# Designing a minibinder against a PIN domain-containing protein

The target is a PIN domain-containing protein.

Target sequence: MIAVLDTSAAVEIVLQRKSSAKFSQIIMQADLVLAPTLLIAEAANVFWKYQKLADYPYAHCEKMIEQAIALPDEYINEHELYLEAFKLGCELNHPVYDALFLVLARRNNAQLLTMDKKLIVAANKIGVESLN

Starting binder sequence: SRLEEVLKRLRASVAASPNANPKIIRTIDELLDAVSAEDWDEAIDLMFELYDEMSESDITDETQELLVEAIKLFSAAVREARQ

The predicted pose of the binder on its target:
Amino acid sequence: MIAVLDTSAAVEIVLQRKSSAKFSQIIMQADLVLAPTLLIAEAANVFWKYQKLADYPYAHCEKMIEQAIALPDEYINEHELYLEAFKLGCELNHPVYDALFLVLARRNNAQLLTMDKKLIVAANKIGVESLN
Amino acid sequence: SRLEEVLKRLRASVAASPNANPKIIRTIDELLDAVSAEDWDEAIDLMFELYDEMSESDITDETQELLVEAIKLFSAAVREARQ
Repeated sequence: MIAVLDTSAAVEIVLQRKSSAKFSQIIMQADLVLAPTLLIAEAANVFWKYQKLADYPYAHCEKMIEQAIALPDEYINEHELYLEAFKLGCELNHPVYDALFLVLARRNNAQLLTMDKKLIVAANKIGVESLN
Repeated sequence: SRLEEVLKRLRASVAASPNANPKIIRTIDELLDAVSAEDWDEAIDLMFELYDEMSESDITDETQELLVEAIKLFSAAVREARQ
């Protein structure tokens, strides 16, 4: 089974939130965990907000970014995804950034791991299995 | 709490704006509920959403000052809850 890891699920794992165990189990059982390279920038921005808005120590945030971006086995460059993601975003009236994850999951018949309810709805519309 | 009082003032300041954004007001209301319930994971997500929404908006100097105060109080509350 192939999994595509969304930023919200990666953060959930690293912060050991309520759904962390569920996502961690799926990642450990998956044959391959994929993400668009966009996940790297998004994870960095999430933990930048933790230091800025929630007073997390800088070094702790740095470690959490490293942990989050280490979860995928392979990263897929946006150059391979962007046009299909743009088309899908137009079809679903959905942001391109999220559509990158949907496209990657559809291409690989992957399970999408996300906490984002709007993304789960979009995944269902195109036959992508999701977990929240 | 002082945080809840400042968030209510922030909400009032946003609502009084000529271009009041109902999405920002809804986010503040949800944040107030999360803070009151001491659901700090949800509160952090909502505070991040609020920060982004207000950064994309034209806001008054008064609203900006209240946002800065809310961030200071929020950061302290999260740190206290984390211990």

All structures here are computed, so every effect on binding is a prediction, not a measurement.

## Trial 1

What happens when p.Phe48Ala removes an aromatic ring from the binder's helix 3?

Prediction: The modelled interface improves, and this variant becomes the reference, the design that later mutations build on. Phe48 lies against target Lys49, Tyr50 and Leu53, whereas alanine keeps only Lys49. However, binder Ile44 now reaches target Tyr56, binder Asp45 hydrogen-bonds to target Tyr50, and binder Met47 meets target Leu53. Losing the ring may let these neighbours settle closer.

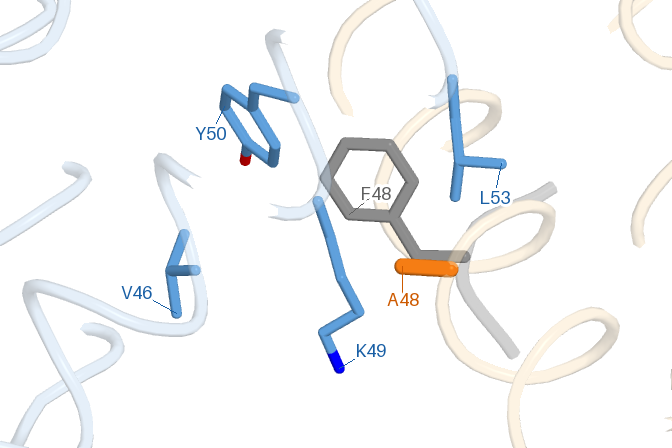
The binder's p.Phe48Ala is shown with the old side chain gray, the new one orange, and target Val46, Lys49, Tyr50 and Leu53 blue. Only one of the repeated predictions is pictured each time, with dashes for its possible hydrogen bonds; the text follows the consensus of the predictions, so the two can differ.

## Trial 2

Does the length of an acid matter, as with p.Asp41Glu in helix 3?

Prediction: Predicted affinity falls, so Asp41 stays. Both acids rest against target Arg17, a loop residue, but only aspartate forms a salt bridge with it. The extra methylene probably misplaces the charge.

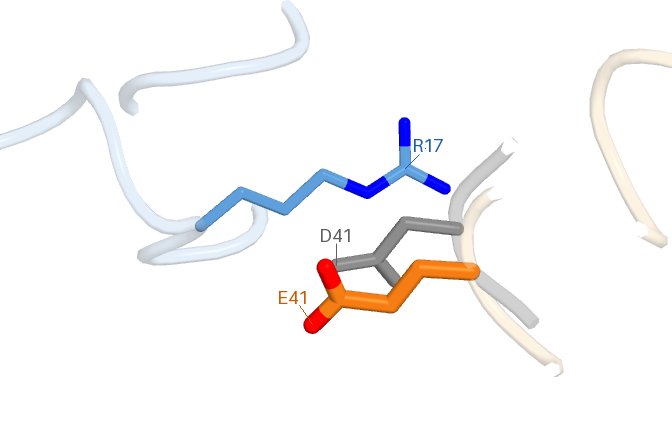
The binder's p.Asp41Glu appears beside target Arg17.

## Trial 3

How does a phenol ring fare in helix 3, with p.Ile44Tyr?

Prediction: The modelled interface deteriorates sharply. In the reference, Ile44 nestles against target Tyr50, Ala54 and Tyr56; with tyrosine, the binder cannot be placed reliably. The ring may be too bulky for that space.

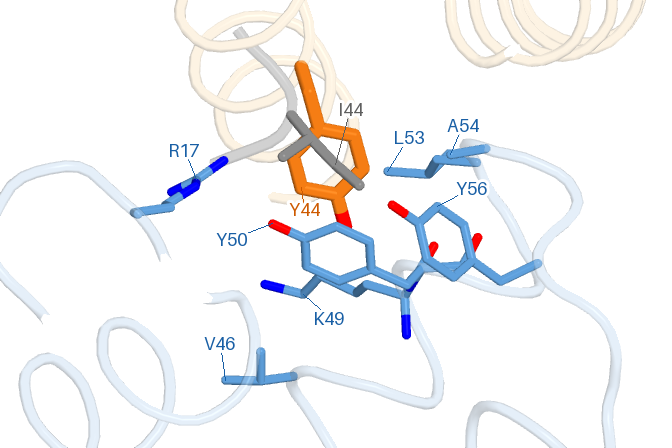
The binder's p.Ile44Tyr is drawn with target residues including Tyr50, Ala54 and Tyr56.

## Trial 4

What follows when p.Phe74Lys trades a ring for a charge in helix 4?

Prediction: This mutation is predicted to be very harmful. Phe74 only grazes target Leu53 and Ala54, yet the lysine variant has no dependable binding arrangement. Such faint contacts hardly explain that; perhaps the ring supports the binder's own fold.

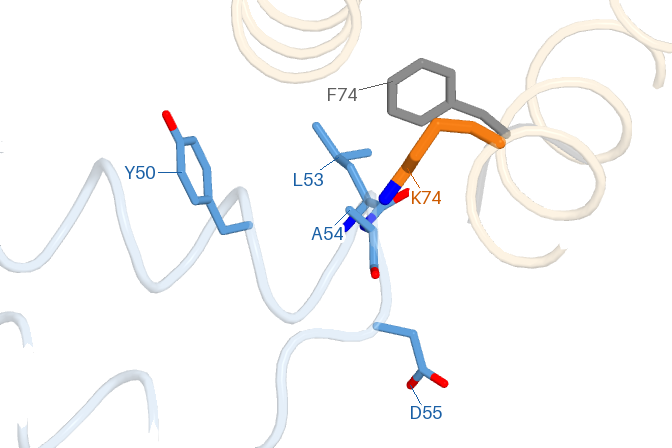
The p.Phe74Lys variant is laid onto the earlier design's pose, beside target Tyr50, Leu53, Ala54 and Asp55.

## Trial 5

What if p.Asp45Gly removes a side chain from helix 3?

Prediction: Predicted affinity falls steeply. Asp45 makes a salt bridge with target Arg17 and a hydrogen bond to target Tyr50. Glycine can supply neither and may also loosen the helix, and the binder's placement becomes uncertain.

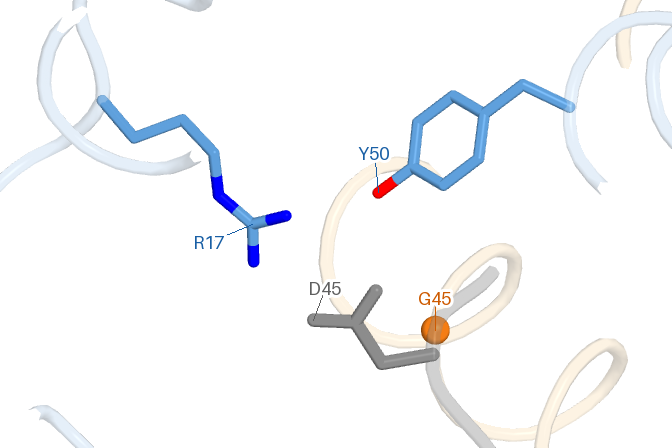
The binder's p.Asp45Gly is shown with target Arg17 and Tyr50.

## Trial 6

How does a neutral amide compare at that position, with p.Asp45Gln?

Prediction: The predicted effect is negative. Glutamine could in principle hydrogen-bond to target Tyr50, but it is longer than aspartate and has no charge to pair with target Arg17. No trustworthy complex emerges, so its contacts are unknown.

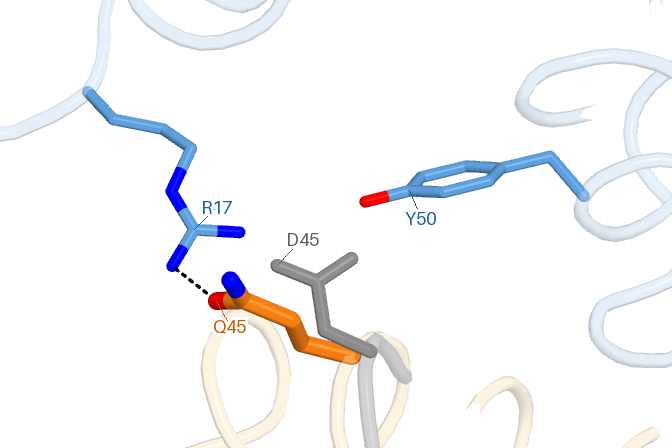
Target Arg17 and Tyr50 accompany the binder's p.Asp45Gln.

## Trial 7

And what of a branched hydrocarbon, p.Asp45Val?

Prediction: The modelled interface deteriorates greatly, and the reference keeps Asp45. The variant finds no convincing position on the target. Glycine, glutamine and valine all lack a carboxylate, which suggests that this group is what suits target Arg17 and Tyr50.

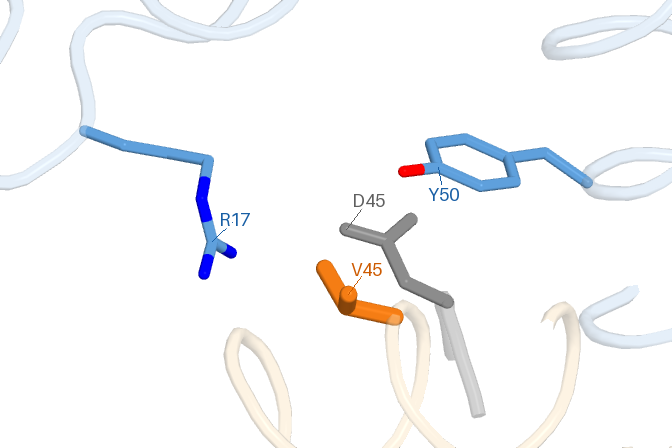
The binder's p.Asp45Val appears with target Arg17 and Tyr50.

## Trial 8

What does p.Tyr51Gly do, further along helix 3?

Prediction: The predicted effect is strongly negative. Tyr51 leans on target Lys52 and Leu53, and without it the binding arrangement is unresolved. Lost packing surface is a likely cause, possibly compounded by glycine's flexibility.

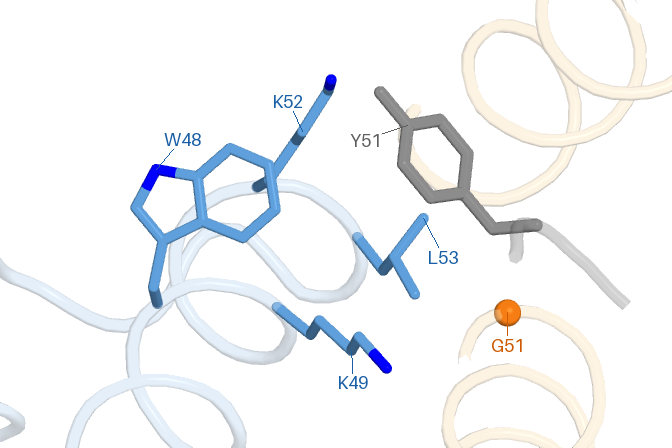
The binder's p.Tyr51Gly is drawn with target Trp48, Lys49, Lys52 and Leu53.

## Trial 9

What comes of reversing a charge in helix 2 with p.Lys23Glu?

Prediction: Predicted affinity rises, and Glu23 joins the reference. Lys23 has no persistent target contact, while glutamate just brushes target Lys118. Binder Arg26 also comes near that lysine, bringing positive charges together. The acid may improve the local charge balance, though so light a contact is weak evidence.

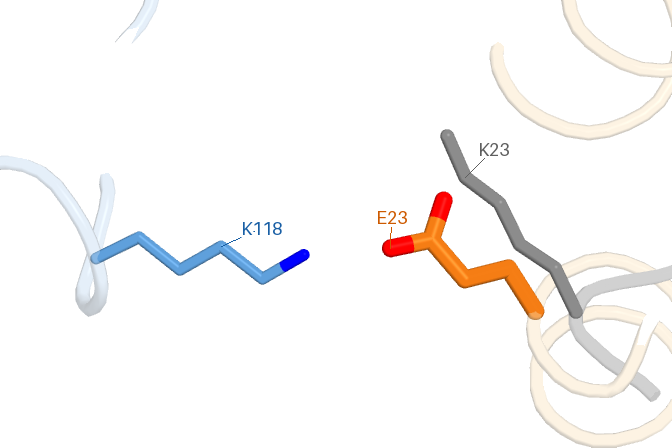
The binder's p.Lys23Glu is shown with target Lys118.

## Trial 10

How does a smaller, more polar side chain behave in helix 3, with p.Ile44Thr?

Prediction: The mutation is predicted to be harmful. Threonine keeps isoleucine's contacts with target Tyr50 and Ala54 but loses Tyr56. Binder Tyr51 and Ser75 also lose their packing against target Trp48 and Ala54, respectively. Binder Phe74 gains contact with Ala54 and binder Arg26 parts from target Lys118, apparently too little to compensate.

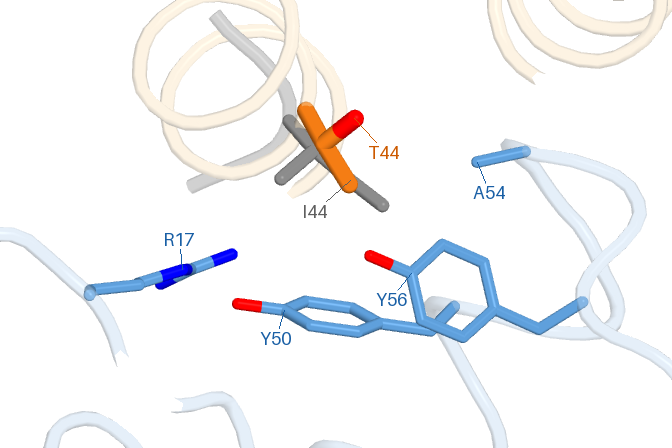
The binder's p.Ile44Thr appears with target Arg17, Tyr50, Ala54 and Tyr56.

## Trial 11

Suppose p.Ser75Val makes a small polar residue in helix 4 hydrophobic: what changes?

Prediction: Predicted affinity falls a long way. Ser75 hydrogen-bonds to the backbone of target Leu53 and sits against target Ala54, whereas the valine variant has no reliable fit. The missing hydroxyl, the added bulk or both could be responsible.

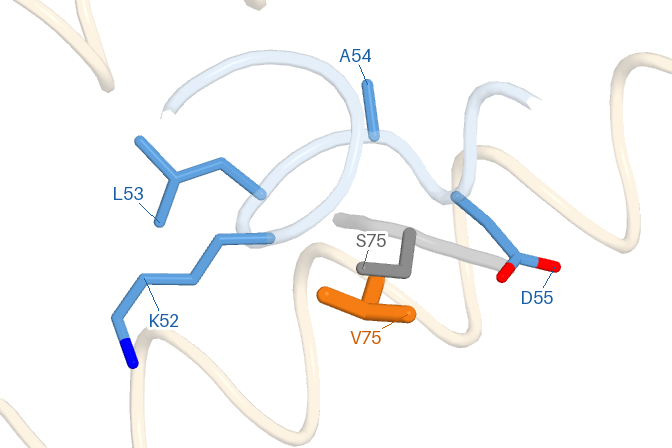
The binder's p.Ser75Val is drawn with target Lys52, Leu53, Ala54 and Asp55.

## Trial 12

What results when p.Tyr51Met puts a flexible chain in place of a ring in helix 3?

Prediction: The modelled interface deteriorates severely. Tyr51 in the current reference touches target Trp48, Lys52 and Leu53; methionine leaves the binder's position in doubt. Since glycine also fares poorly, this patch seems to favor the broad tyrosine ring.

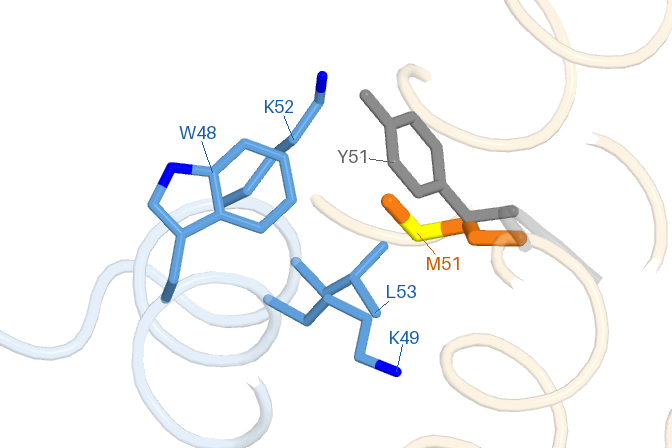
Target Trp48, Lys49, Lys52 and Leu53 are shown with the binder's p.Tyr51Met.

## Trial 13

Where does an indole ring in helix 3, p.Ile44Trp, take the design?

Prediction: The predicted effect is heavily negative, and Ile44 remains. Isoleucine's fit against target Tyr50, Ala54 and Tyr56 gives way to an ill-defined complex. Taken with tyrosine and threonine, this suggests that both size and hydrophobic character matter here.

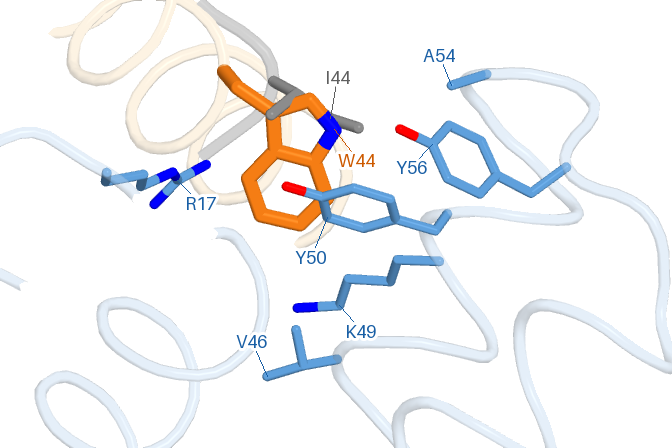
The binder's p.Ile44Trp appears with target residues including Tyr50, Ala54 and Tyr56.

## Trial 14

What is the effect of trimming a side chain in helix 4 with p.Val78Ala?

Prediction: The mutation is predicted to be helpful and enters the reference. Alanine touches target Ala54 as valine does, and binder Arg26 no longer lies near target Lys118. An easier fit or reduced repulsion could account for the gain.

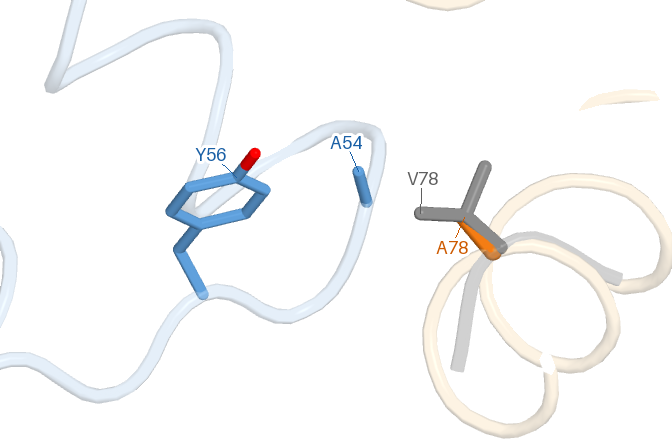
The binder's p.Val78Ala is shown with target Ala54 and Tyr56.

## Trial 15

How much difference does one carbon make in helix 2, with p.Ile25Val?

Prediction: Predicted affinity is essentially unchanged, so the reference retains Ile25. Neither side chain engages the target consistently, which fits the neutral result.

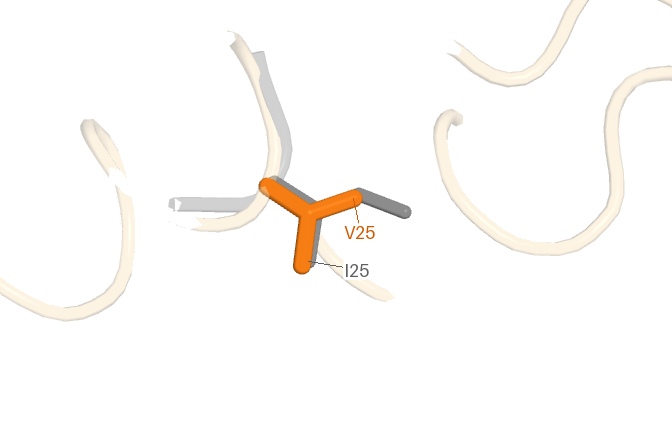
The binder's p.Ile25Val is shown with no target residue near enough to draw.

## Trial 16

What happens when p.Glu65Arg swaps an acid for a base in helix 4?

Prediction: The predicted effect is positive, and Arg65 is kept. Neither residue holds a lasting contact with the target, so the contacts do not explain the gain.

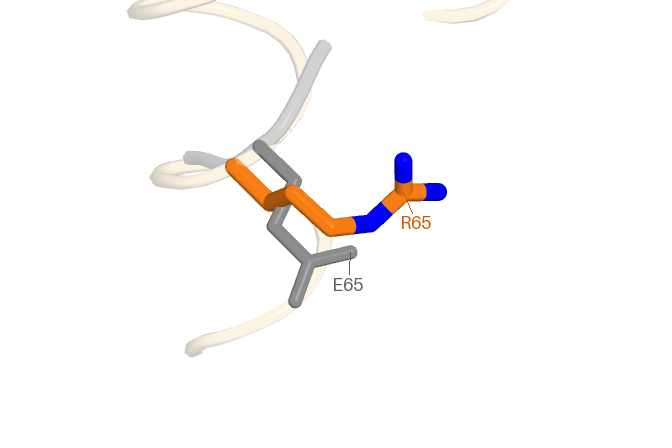
The binder's p.Glu65Arg appears with no target residue within drawing range.

## What the predictions favor

The best design combines p.Phe48Ala, p.Lys23Glu, p.Val78Ala and p.Glu65Arg. It is predicted to be far better than the start, and its interface is modelled with confidence.

Final binder sequence: SRLEEVLKRLRASVAASPNANPEIIRTIDELLDAVSAEDWDEAIDLMAELYDEMSESDITDETQRLLVEAIKLFSAAAREARQ

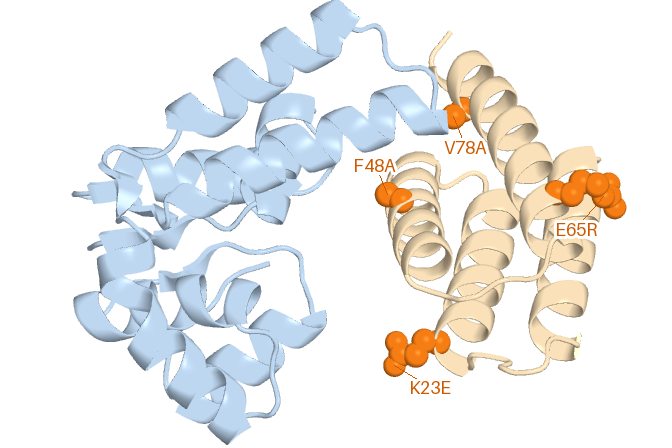
The whole final complex shows the target in pale blue and the binder in pale orange, with side chains that differ from the start as orange spheres.

Binder helices 3 and 4 carry the interface, facing target Arg17 and the stretch from Trp48 to Tyr56. The predictions favor complementary charges: binder Asp41 and Asp45 pair with target Arg17, binder Asp52 with target Lys49, and binder Arg79 with target Asp55. Binder Asp45 also hydrogen-bonds to target Tyr50. The target's backbone offers further hydrogen bonds, at Ala54 and Asp55 for binder Arg82 and, in the final model, at Asp55 for binder Ser75.

For packing, they favor a medium-sized hydrophobic Ile44 against target Tyr50 and Ala54, and an aromatic Tyr51 against target Trp48, Lys52 and Leu53. Binder Met47 and Ile71 also meet that leucine, while small alanines suit binder positions 48 and 78.

Within the binder, the predictions argue against lengthening Asp41, removing the charge of Asp45, placing a large ring or threonine at position 44, giving up the ring of Tyr51, or introducing lysine at 74 or valine at 75.